# Swap by swap: a minibinder for a winged helix-turn-helix regulator

The target is a winged helix-turn-helix transcriptional regulator from Phenylobacterium conjunctum.

Target sequence: MVITMDEQEISLSSTAAFLCASLAEGSRVLGVDPVSTLIILSAMQETDARPRSASALSRQLGLARETARRRVQDLRKAGFLAPPSSDEDGLELIERAEIAALSVMLADLAIQHARTFDGGRPVVDGPAQDTSF

Starting binder: MELEELMEEAEELYDEARELYEEVEKSKDPEAVRQGRIIFSAASSSFGRIKREVEEGEEPEEELIEALRMAIRILRFVNRFLRRLLNQ

Folding the sequences together gives this model.
Amino acid sequence: MVITMDEQEISLSSTAAFLCASLAEGSRVLGVDPVSTLIILSAMQETDARPRSASALSRQLGLARETARRRVQDLRKAGFLAPPSSDEDGLELIERAEIAALSVMLADLAIQHARTFDGGRPVVDGPAQDTSF
Amino acid sequence: MELEELMEEAEELYDEARELYEEVEKSKDPEAVRQGRIIFSAASSSFGRIKREVEEGEEPEEELIEALRMAIRILRFVNRFLRRLLNQ
Repeated sequence: MVITMDEQEISLSSTAAFLCASLAEGSRVLGVDPVSTLIILSAMQETDARPRSASALSRQLGLARETARRRVQDLRKAGFLAPPSSDEDGLELIERAEIAALSVMLADLAIQHARTFDGGRPVVDGPAQDTSF
Repeated sequence: MELEELMEEAEELYDEARELYEEVEKSKDPEAVRQGRIIFSAASSSFGRIKREVEEGEEPEEELIEALRMAIRILRFVNRFLRRLLNQ
């Protein structure tokens, strides 16, 4: 009965590899630490999911509010985030080549990650399985 | 069919990206060239991998179609970026 768990562990392992690669490669390409990389990834989300302020970012990522504010400020100074316009809705990415390349790399990693599920359909060991063949 | 149509569209977009990058190089703006090289290199690597997968044909057609749709989105984004560099 352990084989079914091994198939689940394969999927979890490939997911962990995707997350590790995304953070490691993202941090290297961006030249920032992993927490700052997460902030940039949060700002890359679709409009509905994107945090609108450092406070919202703090809640989404589980960061202390002052940590989120400081890191956002650092990223603005580094030219990854636009300065606030007329309000706190200033968690807007500046389109830099490093962020653009990160987007391309993430899309490529996501395609490869999706492939690890399509070829490894889990073997169903449920009571409905007929092994008398 | 759909796979062939998507590949043709992706190749057209890639050819456009190459032409735009060549124009960026002609600009002799060091920062624009630096940025253009970064984004075009990433696009070339990603599309090259996808083209190989389609040519090998070992994956289910549905997966290749989704990969090509993603490649098209990527290349449109890359082309927009490169055009922005030329307008600076």

Every structure and binding outcome here is a computational prediction, and none comes from an experiment.

## The contact faces of helices 2 and 3

Step 1. Problem: Binder A43 grazes target V104, R49 forms a salt bridge with target D108, and F81 rests on target E95, R96, A97 and A100. What's the likely effect of A43F, R49A and F81Q?

Solution: Likely a loss in binding. No reliable pose emerges, so blaming the missing charge or ring is an inference.

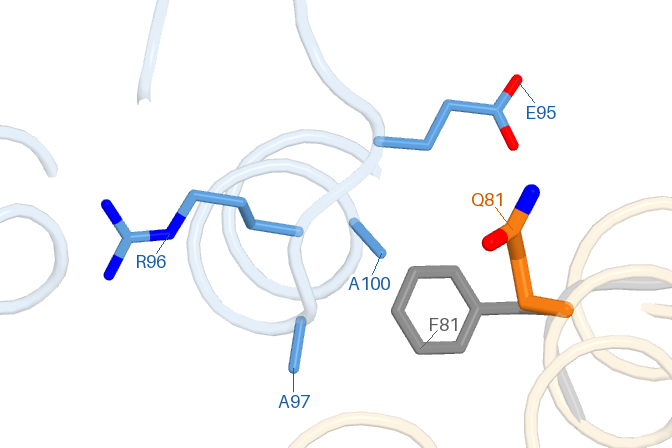
F81Q overlaid on the earlier pose near target E95, R96, A97 and A100, with the old side chain gray, the new orange and the target blue. In every panel, a dashed line is a polar contact in that particular model; the discussion ignores those that don't recur across predictions.

Step 2. Problem: Binder I39 touches target A100, and E53 pairs with target R115. Are I39N and E53K worth it?

Solution: Probably not; binding is predicted to fall. The pose is uncertain, but lysine may repel R115.

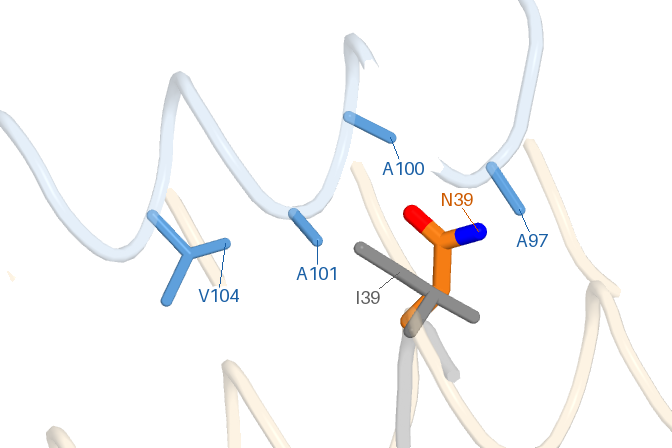
I39N overlaid on the earlier pose, near target A100 and A101.

Step 3. Problem: Binder E63 and R84 pair with target R115 and E95 respectively, while M70 lies against target A107 and I111. How do E63K, M70L and R84H affect recognition?

Solution: Predicted recognition suffers. Both salt bridges may be lost, though there is no dependable structure to check.

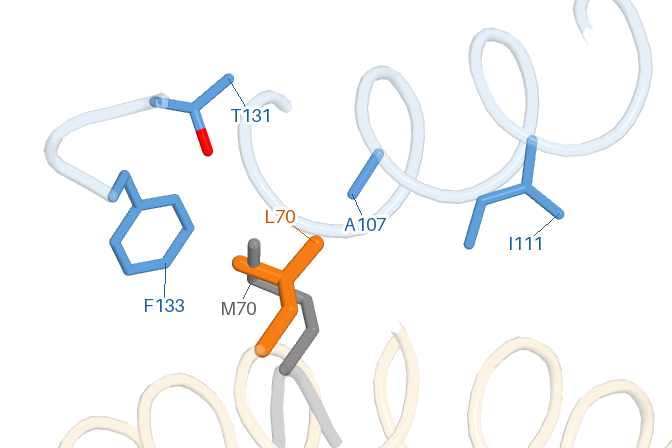
M70L with target A107 and I111.

Step 4. Problem: Binder R49 pairs with target D108 and E53 with target R115, which the binder's loop residue E59 brushes. What should R49N, E53Q and E59Y do to binding strength?

Solution: They are expected to weaken it, leaving the start as the running best. Placement is unclear, but neutralising the paired charges is a plausible cost.

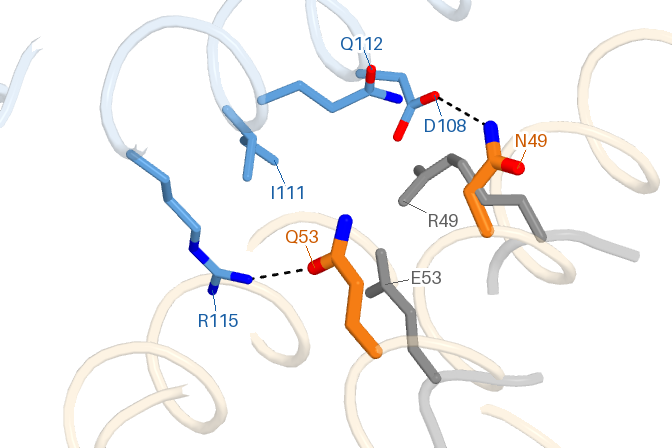
R49N and E53Q with target D108 and R115.

Step 5. Problem: Binder I50 has no steady target contact, I74 touches target V104, and R84 pairs with target E95. Is binding better after I50T, I74N and R84D?

Solution: Yes, far better in the prediction, and this becomes the running best. T50 grazes target D108, N74 still touches V104, and D84 loses the bridge. Binder Q35 gains a hydrogen bond to target A97's backbone, and binder F77 reaches V104 as A42 leaves it. The helices may sit better, but no single swap can take credit.

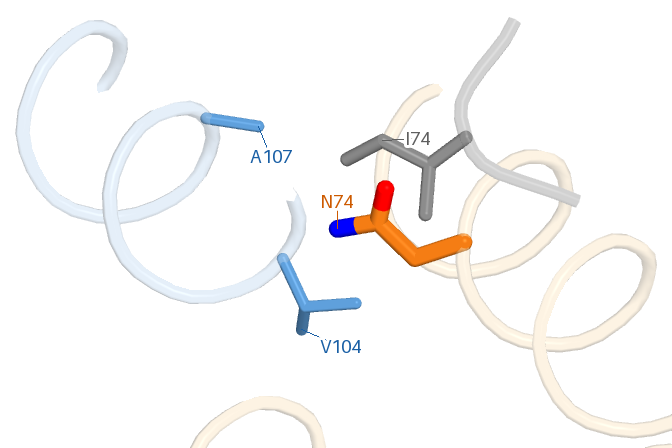
I74N with target V104 and A107.

Step 6. Problem: Binder R49 and E53 still bridge to target D108 and R115, and F81 covers target R96, A97 and A100. What do R49Y, E53K and F81L mean for engagement?

Solution: Much weaker predicted engagement, with no trustworthy pose. Broken charge pairs and a smaller side chain at 81 could both contribute.

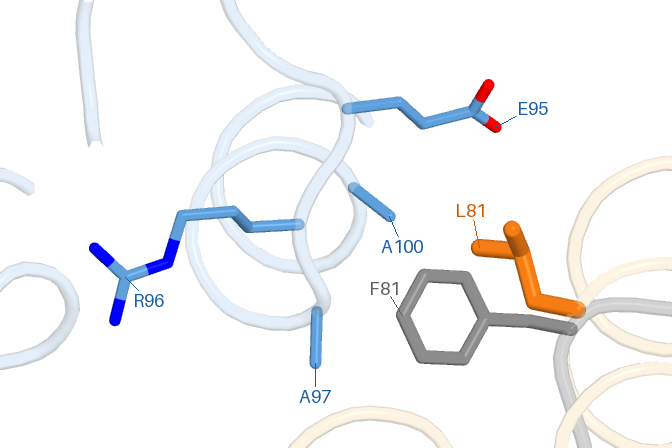
F81L with target R96, A97 and A100.

## Around the target's A97 and A100

Step 7. Problem: Binder I39 touches target A100 and A101, E53 pairs with target R115, and F77 covers target A100 and V104. What's the likely effect of I39L, E53D and F77M?

Solution: Likely no real change, so the swaps are dropped. The pose shifts: L39 meets target A97, D53 keeps the bridge, and M77 retains A100. Preserving charge and greasiness may explain the tolerance.

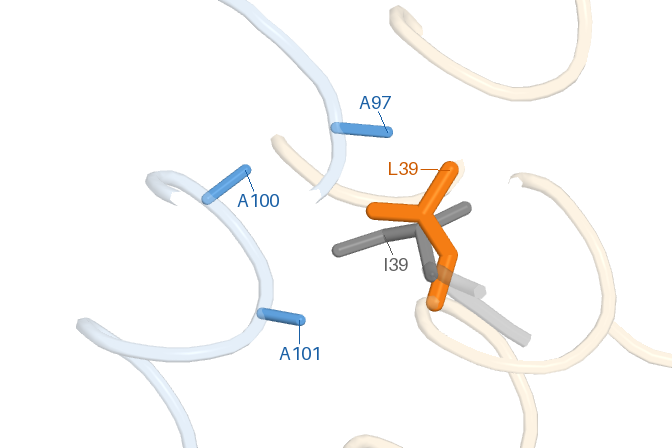
I39L with target A97, A100 and A101.

Step 8. Problem: Binder I38 rests on target A97 and E98, E63 pairs with target R115, and N74 touches target V104. Are I38T, E63L and N74M worth making?

Solution: Probably not; binding is predicted to fall sharply. T38 keeps only A97, L63 skims target G119 and G120, and M74 stays on V104. Losing the salt bridge and binder Q35's hydrogen bond may matter.

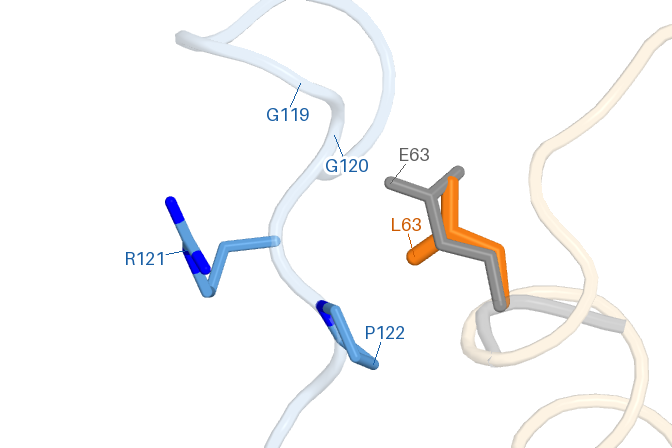
E63L near target G119 and G120, with the old binder overlaid on the new pose.

Step 9. Problem: Binder I38 and F81 both touch target A97, while A67 brushes target I111 and R115. How do I38M, A67S and F81M affect recognition?

Solution: Predicted recognition suffers badly, and the pose is unresolved. Flexible methionines may substitute poorly for a branched side chain and a flat ring.

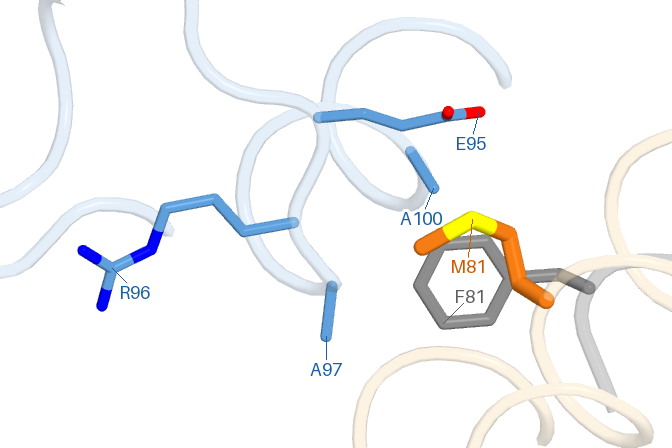
F81M with target R96, A97 and A100.

Step 10. Problem: Binder Q35 hydrogen-bonds to target A97's backbone, I38 touches target A97 and E98, and E59 grazes target R115. What would Q35R, I38T and E59D do to binding?

Solution: They are expected to weaken it greatly. No clear pose emerges; perhaps arginine disrupts the backbone bond while threonine covers less surface.

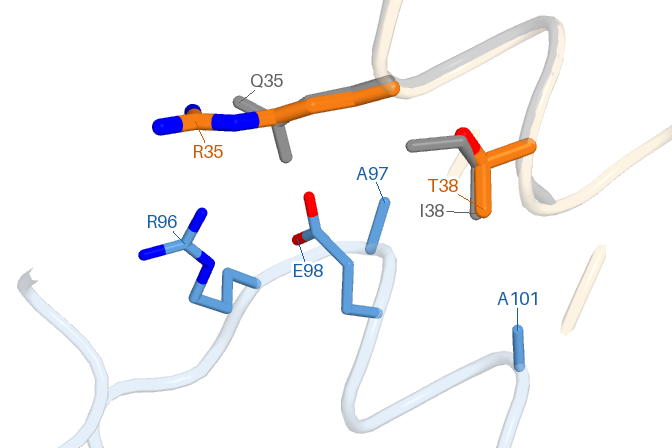
Q35R and I38T overlaid on the earlier pose, near target A97 and E98.

Step 11. Problem: Binder R34 pairs with target E98, which I38 also touches, and S46 hydrogen-bonds to target D108. Is binding better after R34Y, I38N and S46Y?

Solution: No, it is predicted to be far worse. The geometry is uncertain, but tyrosine cannot replace arginine's charge and may crowd serine's spot.

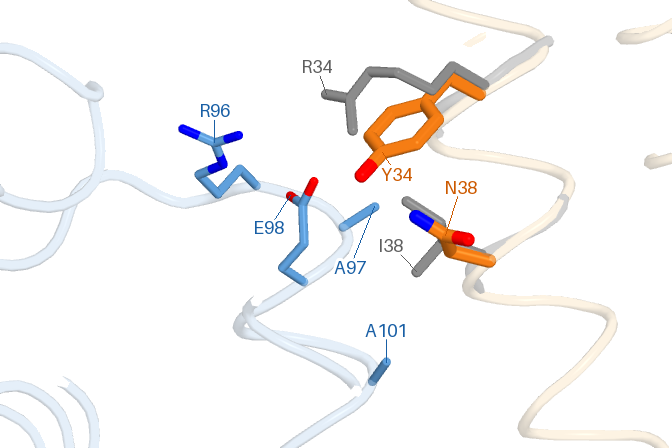
I38N and R34Y overlaid on the earlier pose, near target R96, A97 and E98.

Step 12. Problem: Binder I38 touches target A97 and E98, and F77 touches target A100 and V104. What follows for engagement from I38K and F77Y?

Solution: Weaker predicted engagement. K38 keeps its neighbours and adds a hydrogen bond to target V29's backbone, while Y77 loses V104. The new bond may not repay the lost packing or the cost of partly burying lysine.

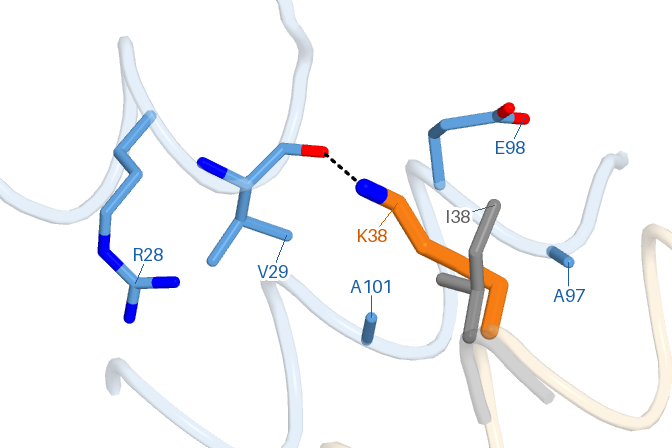
I38K with target V29, A97 and E98.

## Along helix 3 and its neighbours

Step 13. Problem: Binder E63 pairs with target R115, and D84 has no steady partner. What's the likely effect of E63D and D84K?

Solution: A predicted gain in binding, so both join the running best. D63 touches R115 without a salt bridge, while K84 forms one with target E95. Restoring that attraction plausibly helps, although step 5 gains despite losing it.

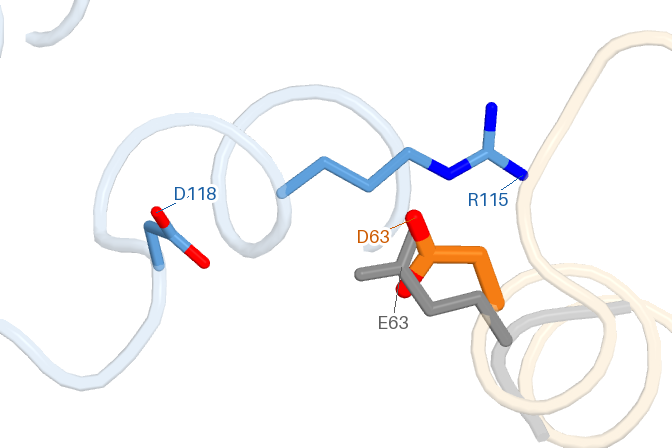
E63D with target R115 and D118.

Step 14. Problem: Binder E2, on helix 1, has no steady target contact, Q35 bonds to target A97, and A67 skims target I111 and R115. Are E2S, Q35S and A67T worthwhile?

Solution: Not for binding; no change is expected, and none is kept. S2 stays uninvolved, S35 only brushes A97, and T67 hydrogen-bonds to R115. The bond gained may offset the bond lost.

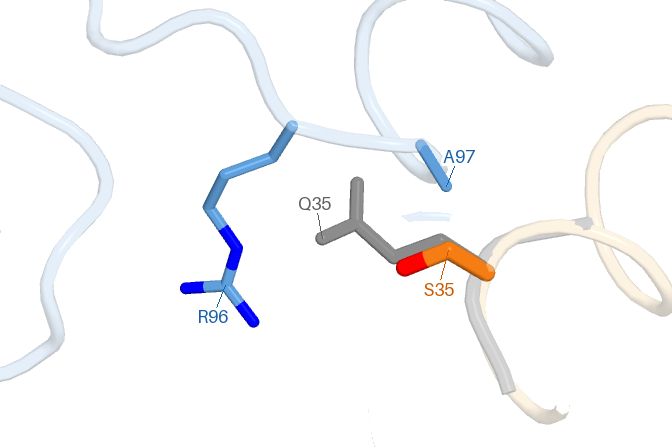
Q35S with target R96 and A97.

Step 15. Problem: Binder S46 bonds to target D108, A67 grazes target I111 and R115, and M70 covers target A107 and I111. How do S46D, A67K and M70Q affect recognition?

Solution: Modelled recognition suffers severely, without a convincing pose. Repulsion is a reasonable suspect, since D46 would face D108 and K67 would face R115.

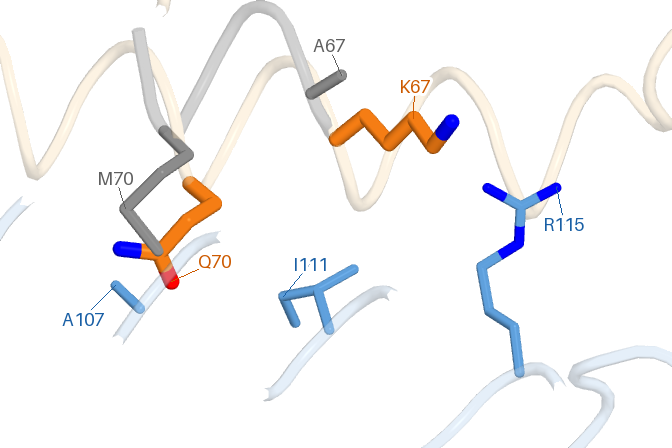
M70Q and A67K with target A107, I111 and R115.

Step 16. Problem: Binder A42 sits against target A101, while E59 and V78 lightly touch target R115 and V104 respectively. What should A42G, E59L and V78L do to binding?

Solution: They are predicted to weaken it greatly. No reliable contacts explain this, though glycine may destabilise helix 2.

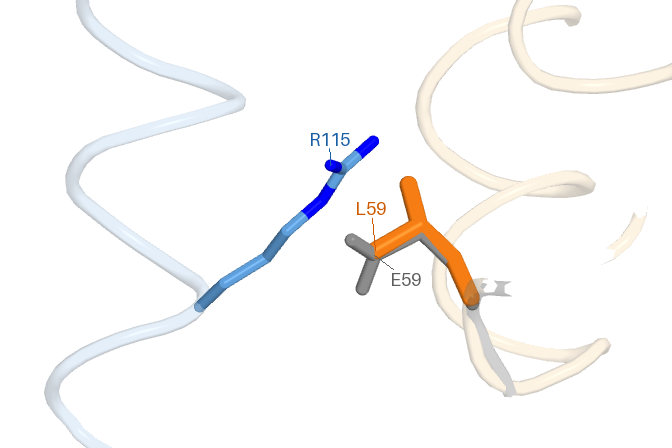
E59L overlaid on the earlier pose, near target R115.

Step 17. Problem: Binder A67 brushes target I111 and R115, M70 touches target A107 and I111, and R80 has no steady partner. Is binding better after A67T, M70N and R80K?

Solution: Better, the prediction says, and all are carried forward. T67 hydrogen-bonds to R115, N70 keeps methionine's neighbours while bonding to target D108, and K80 stays free. Binder N74 now bonds to D108 too. This polar network probably helps, though no swap is tested alone.

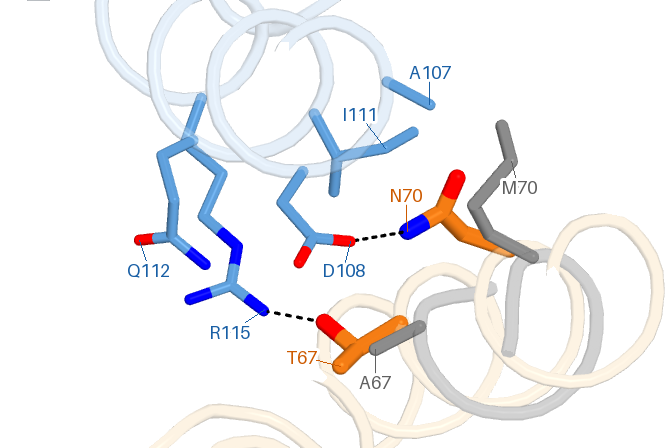
M70N and A67T with target A107, D108, I111 and R115.

Step 18. Problem: Binder Q35 bonds to target A97's backbone, and F81 covers target R96, A97 and A100. What do Q35V and F81H mean for engagement?

Solution: Far weaker computed engagement, with placement uncertain. Valine's side chain cannot hydrogen-bond, and histidine may be too polar for these alanines.

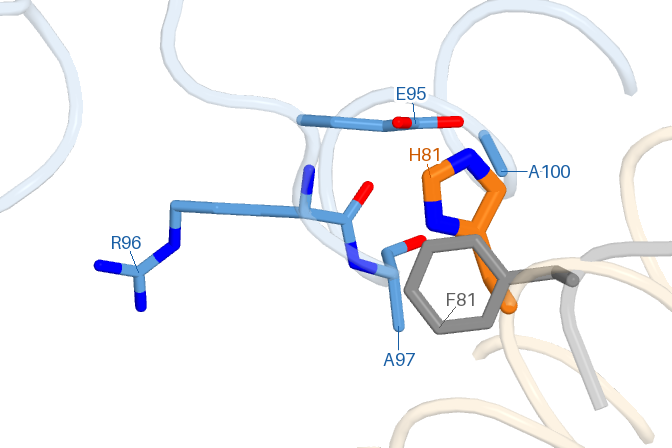
F81H with target R96, A97 and A100.

Step 19. Problem: Binder N74 bonds to target D108 and V104's backbone, F77 touches target A100, S103 and V104, and V78 grazes V104. What's the likely effect of N74I, F77Y and V78I?

Solution: A predicted loss in binding. I74 and I78 both lie against V104, but the hydrogen bonds at 74 vanish and Y77 loses S103. Extra grease apparently fails to compensate.

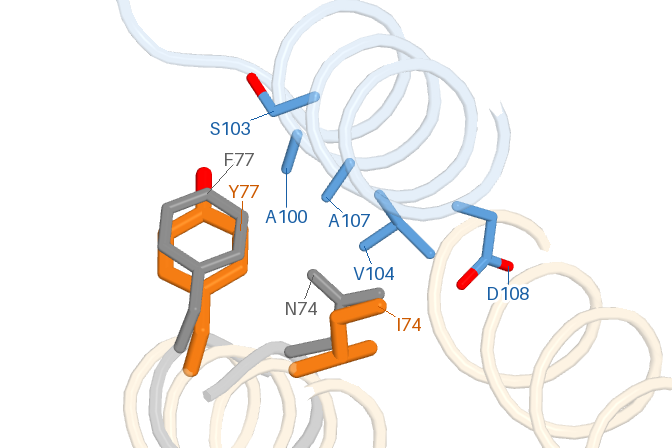
F77Y and N74I with target A100, S103, V104 and D108.

## The whole interface

The overall best comes from step 17 and is predicted to bind far better than the start. It carries I50T, E63D, A67T, M70N, I74N, R80K and R84K.

Final binder: MELEELMEEAEELYDEARELYEEVEKSKDPEAVRQGRIIFSAASSSFGRTKREVEEGEEPEEDLIETLRNAIRNLRFVNKFLRKLLNQ

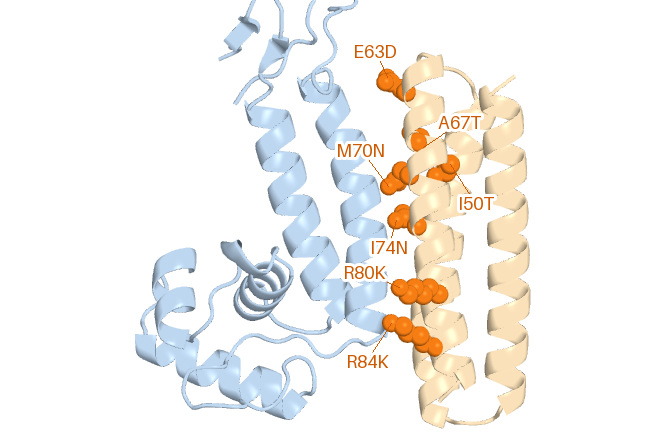
The final complex, with the target pale blue, the binder pale orange and changed side chains as orange spheres.

The predictions favor hydrophobic cover over the target's A97, A100, A101 and V104, supplied by binder I38, I39, A42, F77 and F81, with Q35 bonding to the backbone. Around target D108 they favor hydrogen-bond donors at binder 46, 70 and 74, plus arginine at 49. Charged edges suit opposite charges: positive binder 34 and 84 facing target E98 and E95, and acidic binder 53 and 62 facing target R115 and R121. Binder T67 also bonds to R115.

Conservative swaps at binder 39, 53 and 77 appear tolerated together. Because swaps always come in groups, individual warnings are tentative, but the predictions favor keeping binder I38 and F81, and avoiding tyrosine at 77, greasy replacements for N74, and new like charges facing target D108 or R115.